Designing a nanobody against a bacterial winged helix protein

A phenylalanine on a loop was the most distinctive residue of this site, which lay on a bacterial winged helix DNA-binding domain-containing protein. All structures and binding outcomes described here were computed rather than measured.

Target sequence: MADNPTNTTPGRQPPPPAASFPAELDRLIHERIRLGIVSALAAAGRLSFNDLKALLGTSDGNLSVHARKLEEAGYLTTFKSFDDRTPRTEYELTPSGRDALSTYLDQMEQIIRLARPS

Starting nanobody: QVQLVESGGGLVQAGGSLRLSCAASRRTFVIEQMAWFRQAPGKEREFVAKIQWAGGSTTYGDSVKGRFTISRDKGKNTVYLQMDSLKPEDTAVYYCAAAVQETRGGILYSDIYWGQGTQVTVSS

Predicted structure:
Amino acid sequence: MADNPTNTTPGRQPPPPAASFPAELDRLIHERIRLGIVSALAAAGRLSFNDLKALLGTSDGNLSVHARKLEEAGYLTTFKSFDDRTPRTEYELTPSGRDALSTYLDQMEQIIRLARPS
Amino acid sequence: QVQLVESGGGLVQAGGSLRLSCAASRRTFVIEQMAWFRQAPGKEREFVAKIQWAGGSTTYGDSVKGRFTISRDKGKNTVYLQMDSLKPEDTAVYYCAAAVQETRGGILYSDIYWGQGTQVTVSS
């Protein structure tokens, strides 16, 4: 007896060609807190640990772990100083970090266009 | 790698004076600030004084203001702490610290380095 006659559904689009898919997203940037860190620094230039913590709504420990991962990858640089009477840490994107974010955002835009054709 | 070597600690009677020194090793770095901190037994580390390396501006902790003077010799990469009118409450391990600008793989960063500490004991 016949197979399901509705297996061929009208309006189903074929999968996009492999050549139109972006390259693998940067695993370091594709994480909620780390994307937040690099995006905030791209916009503001230099931000303190406390600025980032407040902007991202995260804990000291969580921010510290994620900032260190970005720093170890060469995406952030740190500036430590004495602010009044206590040590203070500030962050900036390196040129490598700015390039990685730019590439990530270009790839994300491609993914969005694939998911929402106009 | 920055190494900080303190000297000049010791035992002194109340009302006396001591002068601490801290020399920073020279490599590919720029000193931005140097500071003194101290820690008495059972207490948290306390800010004593700092100096901005280029301009020479200074900041002091409230308990030492007027009695201690921080200064530097830029040619020797050395910071000093002149401690006058010493009190038993000044008894502590005194730590030198430096905020230095460095380059790693062409990228500018700065970090804080700490000395090993030098004991100052003020007898009553």

Numbering ran sequentially along each chain. The phenylalanine, target F82, sat among binder residues Q33, A35, F37, K50, A97, A99 and I112. Nearby, the binder's CDR3 loop paired with the target strand from T77 to S81, and binder D62 formed a salt bridge with target R85. Each candidate was made from, and compared with, the best so far: the working design.

1. The first candidate combined G55D in CDR2 with T103I and I107N in CDR3. Of the old residues, only I107 had steady contacts, resting against target T77 and T94. The predicted effect was negative, and the starting design stayed. No reliable pose emerged to explain why.

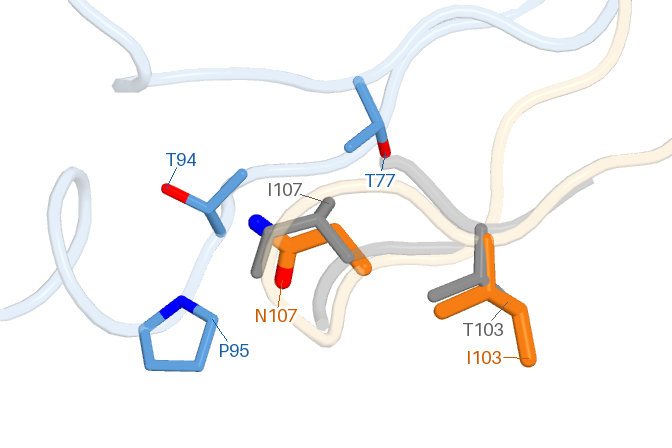
I107N and T103I are shown with target T77, T94 and P95, with old side chains in gray, new ones in orange and target residues in blue. These views use one predicted model apiece and draw its polar contacts as dashes; the text follows the consensus of the predictions, so the two can differ.

2. Q33I changed a CDR1 glutamine that lay against target F82 and hydrogen-bonded to its backbone. It was predicted to be severely damaging and was dropped. The complex could not be modelled confidently, but isoleucine's side chain cannot form hydrogen bonds, which may have contributed.

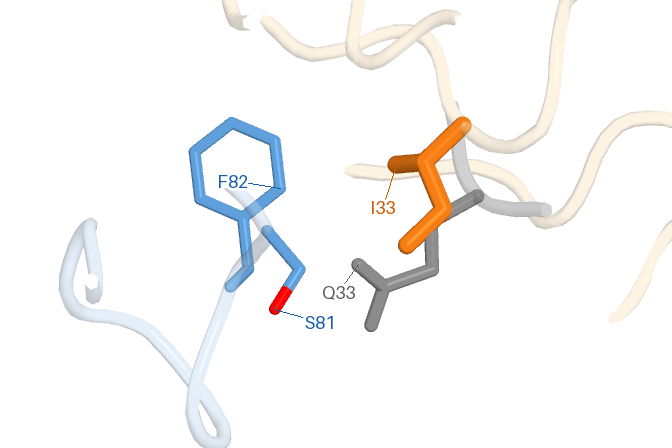
Q33I is shown beside target S81 and F82.

3. T59D replaced a CDR2 threonine that only grazed target D84. The mutation was predicted to stabilize the complex and entered the working design. The aspartate formed a salt bridge with target R85, probably benefiting from a positive charge the threonine had left unused. Binder Q33 also gained a hydrogen bond to target D83, while binder K50 lost its bond to the backbone of target D84.

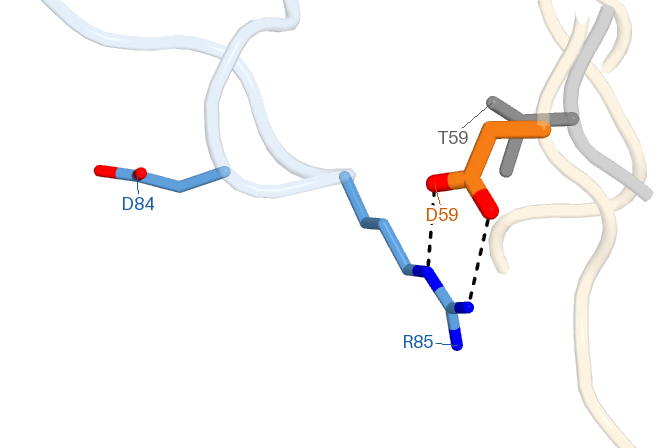
T59D is shown with target D84 and R85.

4. Y109S, S110A and I112M all fell in CDR3. Y109 had brushed the target strand, S110 had paired with the backbone of target T78 and K80, and I112 had nestled against target K80, S81, F82 and P87. The predicted effect was strongly negative, so none was kept. Without a trustworthy pose, the cause remained open.

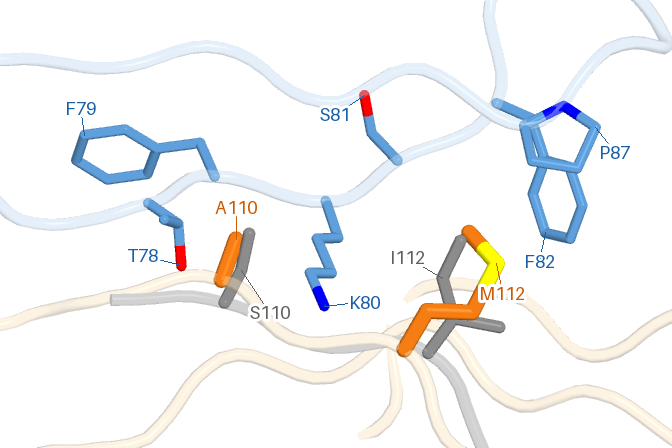
I112M and S110A are shown along target T78 to F82, with P87.

5. Next came A35Y in CDR1, with D59R and Y109G. A35 had touched target F82, D59 had paired with target R85, and Y109 had skimmed the strand. The set was predicted to destabilize the complex and was discarded. The new tyrosine hydrogen-bonded to the backbone of target F82, and the arginine bridged to target D84 instead of R85. Binder Q33 lost its contacts with target F82 and D83, perhaps crowded out by the tyrosine.

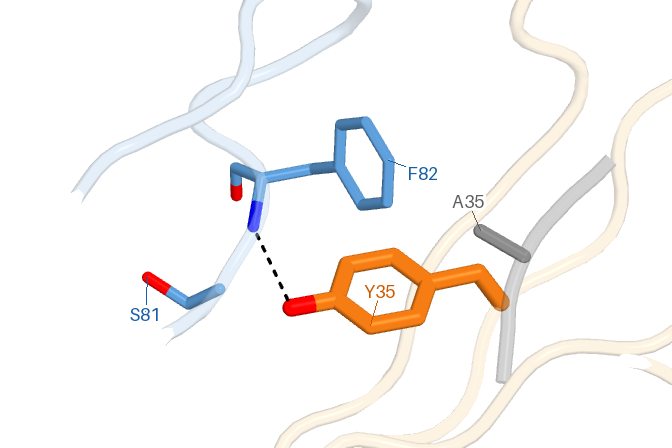
A35Y is shown next to target S81 and F82.

6. This candidate carried Q33N, R104G and I112V. Q33 had hydrogen-bonded to target F82 and D83, R104 in CDR3 had no steady partner, and I112 had reached from target K80 to P87. They were predicted to be highly damaging and were left behind. The asparagine still touched target F82 but made no hydrogen bonds to the target, the valine lost target P87, and the glycine had no steady contact. Shorter reach at 33 and 112 was a plausible cause, though neither mutation was isolated.

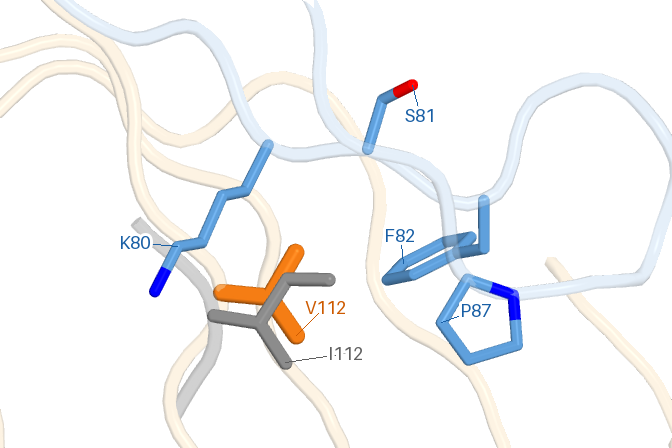
I112V is shown with target K80, S81, F82 and P87.

7. A35N and D59L arrived with L108F in CDR3. A35 had contacted target F82, D59 had bridged to target R85, and L108 had leaned on target F79 while its backbone bonded to target T77. A large negative effect was predicted, and the working design stood. No dependable pose was found, although leucine could not have kept the salt bridge.

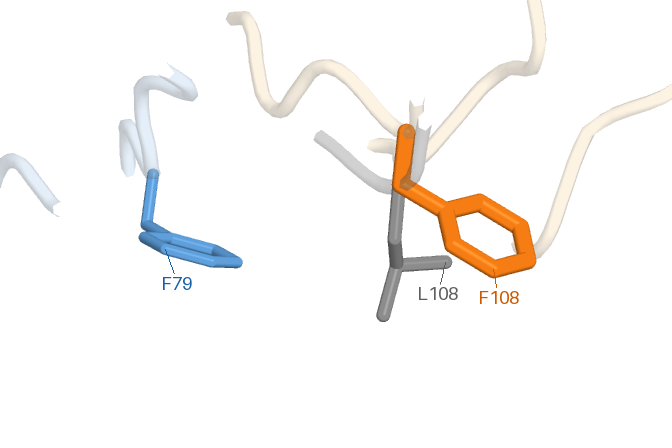
L108F is shown beside target F79.

8. Q52I altered a CDR2 glutamine in faint contact with target D83. It was predicted to be damaging and was not retained. The isoleucine found no steady partner. Binder K50 gained a salt bridge with target D83, but binder S110 lost its backbone pairing with target K80, so the cost may have been indirect.

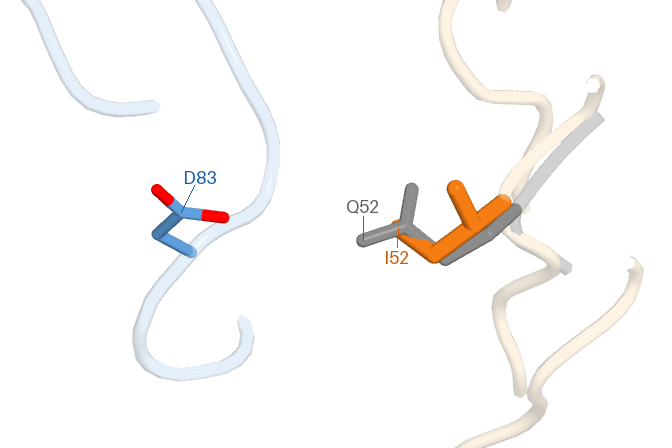
Q52I is shown near target D83.

9. Q33Y, D59S and the CDR3 mutation A98Y came together. Q33 had engaged target F82 and D83, D59 had held target R85, and A98 had scarcely met target F82. The candidate was predicted to destabilize the complex greatly and was set aside. Its placement was uncertain, so crowding by the tyrosines was only a guess.

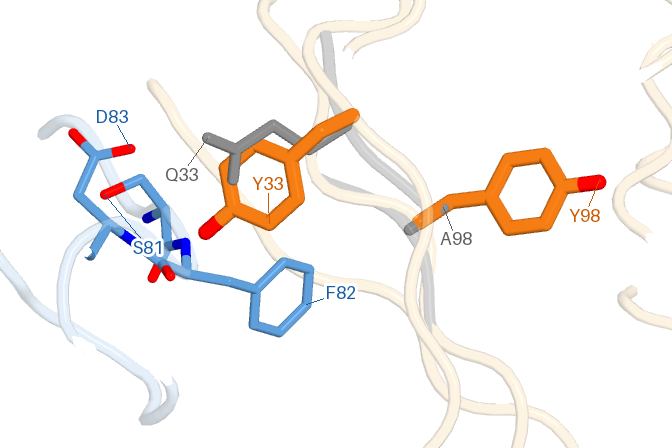
Q33Y and A98Y are shown with target S81, F82 and D83, with the variant laid onto the earlier design's pose.

10. Y109G, S110V and I112L changed the stretch of CDR3 where Y109 skimmed the target strand, S110 paired with it, and I112 lay against target K80, S81, F82 and P87. The combination was predicted to be advantageous and became the working design. Valine kept the backbone pairing and contact with target F79, leucine lost only target S81, and glycine stayed peripheral. Binder K50 and R104 gained salt bridges with target D83 and E71, respectively, while binder D111 lost its bridge to target K80. The new bridges or valine's preference for strands may have helped, but no single mutation could be credited.

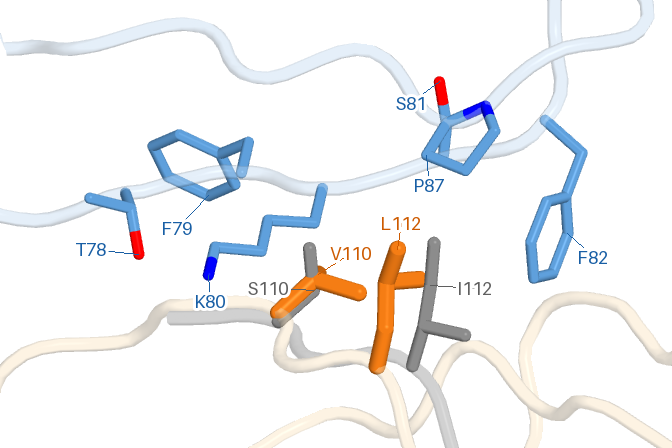
I112L and S110V are shown along target T78 to F82, with P87.

11. I107N, D111Q and L112I followed, all in CDR3. I107 had rested on target T77 and T94, D111 now only grazed target T78 and K80, and L112 had touched target K80, F82 and P87. The predicted effect was positive, and all were carried forward. The asparagine kept the old packing and hydrogen-bonded to the backbone of target G74, the glutamine bonded to target E71, and the isoleucine regained target S81. The added hydrogen bonds may have helped, but I107N had also been in the unfavorable first candidate, so its own contribution was unclear.

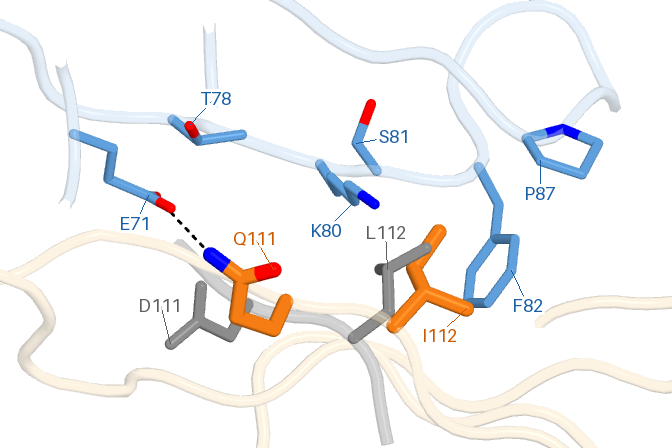
L112I and D111Q are shown with target E71, T78, K80, S81, F82 and P87.

12. A99I enlarged a CDR3 alanine lying against target F82. This was predicted to destabilize the complex, so the alanine stayed. The isoleucine touched target S81 as well as F82, but binder Q33 lost its hydrogen bond to the target backbone, and binder K50 its bridge to target D83. The extra bulk probably nudged the target loop out of position.

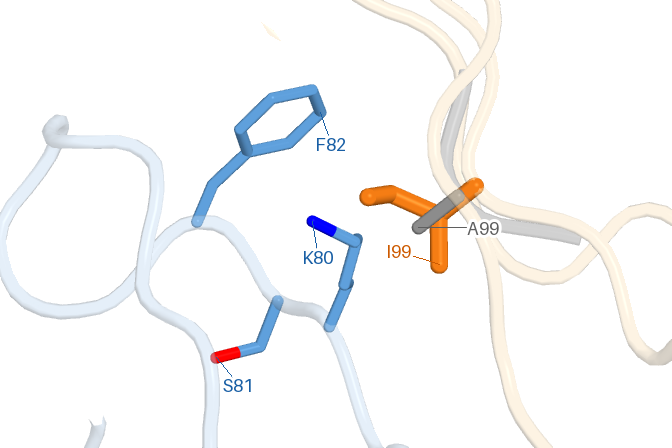
A99I is shown with target K80, S81 and F82.

13. Another candidate joined A35F, G105A and I112V. A35 and I112 had both flanked target F82, while G105 in CDR3 had lightly touched target E71, E72 and G74. The predicted effect was sharply negative, and nothing was adopted. No convincing pose resulted, though an aromatic at 35 and valine at 112 had each appeared in unfavorable candidates before.

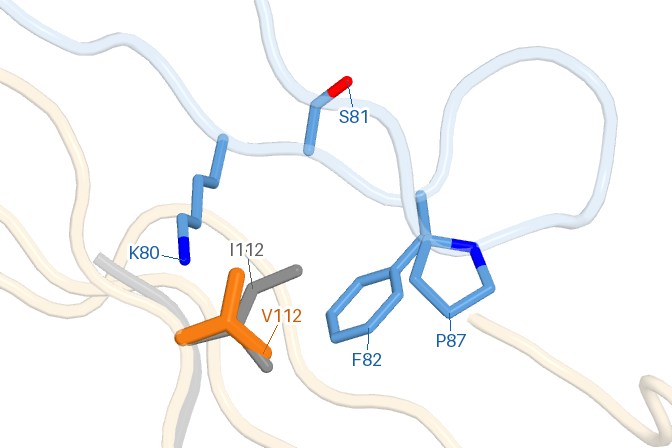
I112V is shown with target K80, S81, F82 and P87, with the variant laid onto the earlier design's pose.

14. A97V, A99L and L108I were combined in CDR3. Both alanines had bordered target F82, and L108 by now hardly reached target T77 and F79. They were predicted to be very damaging, leaving the working design unchanged. The binder could not be placed reliably, but larger side chains may have left too little room for the target's ring.

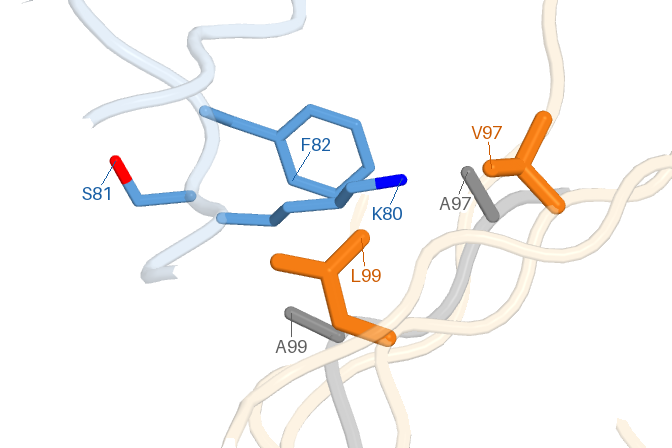
A99L and A97V are shown with target K80, S81 and F82.

15. Q33R was tried with G105S and V110I. Q33 had held target F82, G105 had brushed target E71, E72 and G74, and V110 had paired with the strand. The mutations were predicted to destabilize the complex severely and were rejected. The modelled binder took a different pose: the arginine bonded to the backbone of target L55 and L56, close to the like charge of target R32. The isoleucine met target R32 and G36, and the serine had no steady contact. The original fit had apparently been disrupted, though by which mutation was unclear.

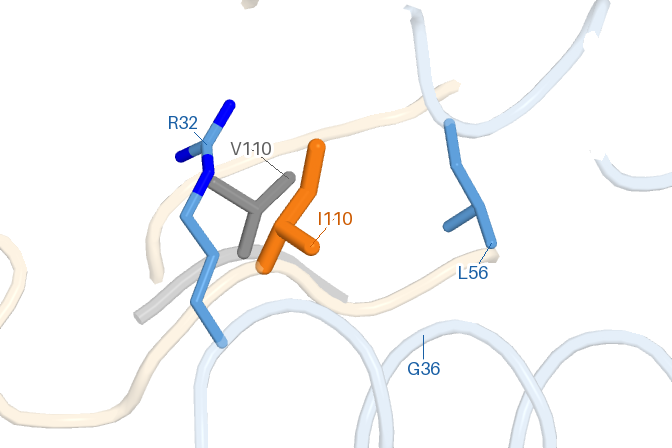
V110I is shown with target R32, G36 and L56, with the old binder laid onto the new pose.

The best design overall was candidate 11, predicted to be far more favorable than the start. It carried T59D, I107N, Y109G, S110V and D111Q, with position 112 back to isoleucine.

Final nanobody: QVQLVESGGGLVQAGGSLRLSCAASRRTFVIEQMAWFRQAPGKEREFVAKIQWAGGSTDYGDSVKGRFTISRDKGKNTVYLQMDSLKPEDTAVYYCAAAVQETRGGNLGVQIYWGQGTQVTVSS

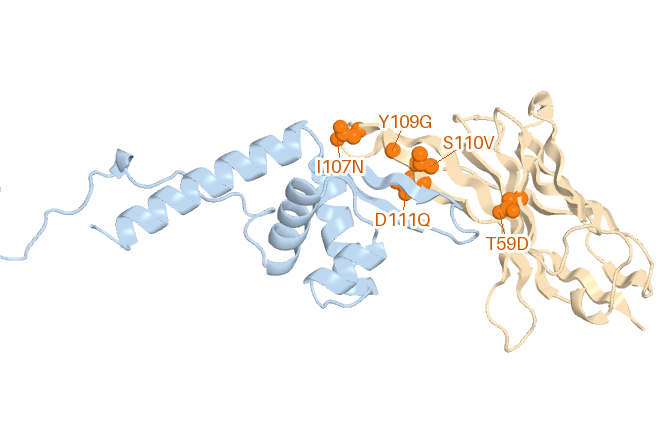
The whole final complex is shown with the target in pale blue, the binder in pale orange and side chains that differ from the start as orange spheres.

So what did this target want? The predictions favored a pocket for target F82, with small alanines at binder positions 35, 97 and 99, aromatic F37 and hydrophobic I112. Leucine at 112 also appeared in a favorable candidate. At the rim, the binder's long polar Q33 and K50 hydrogen-bonded to the target backbone.

Around that pocket, they favored complementary charges: binder D59 and D62 for target R85, binder K50 for target D83, and binder R104 for target E71. Binder V110 paired with the target strand, while the amides of binder N107 and Q111 reached target G74 and E71. The predictions argued against replacing binder Q33 or Q52 with isoleucine and against enlarging A99. On the weaker evidence of combined mutations, they also disfavored other replacements at 33, bulk at 35 or 97, valine or methionine at 112, and loss of the negative charge at 59.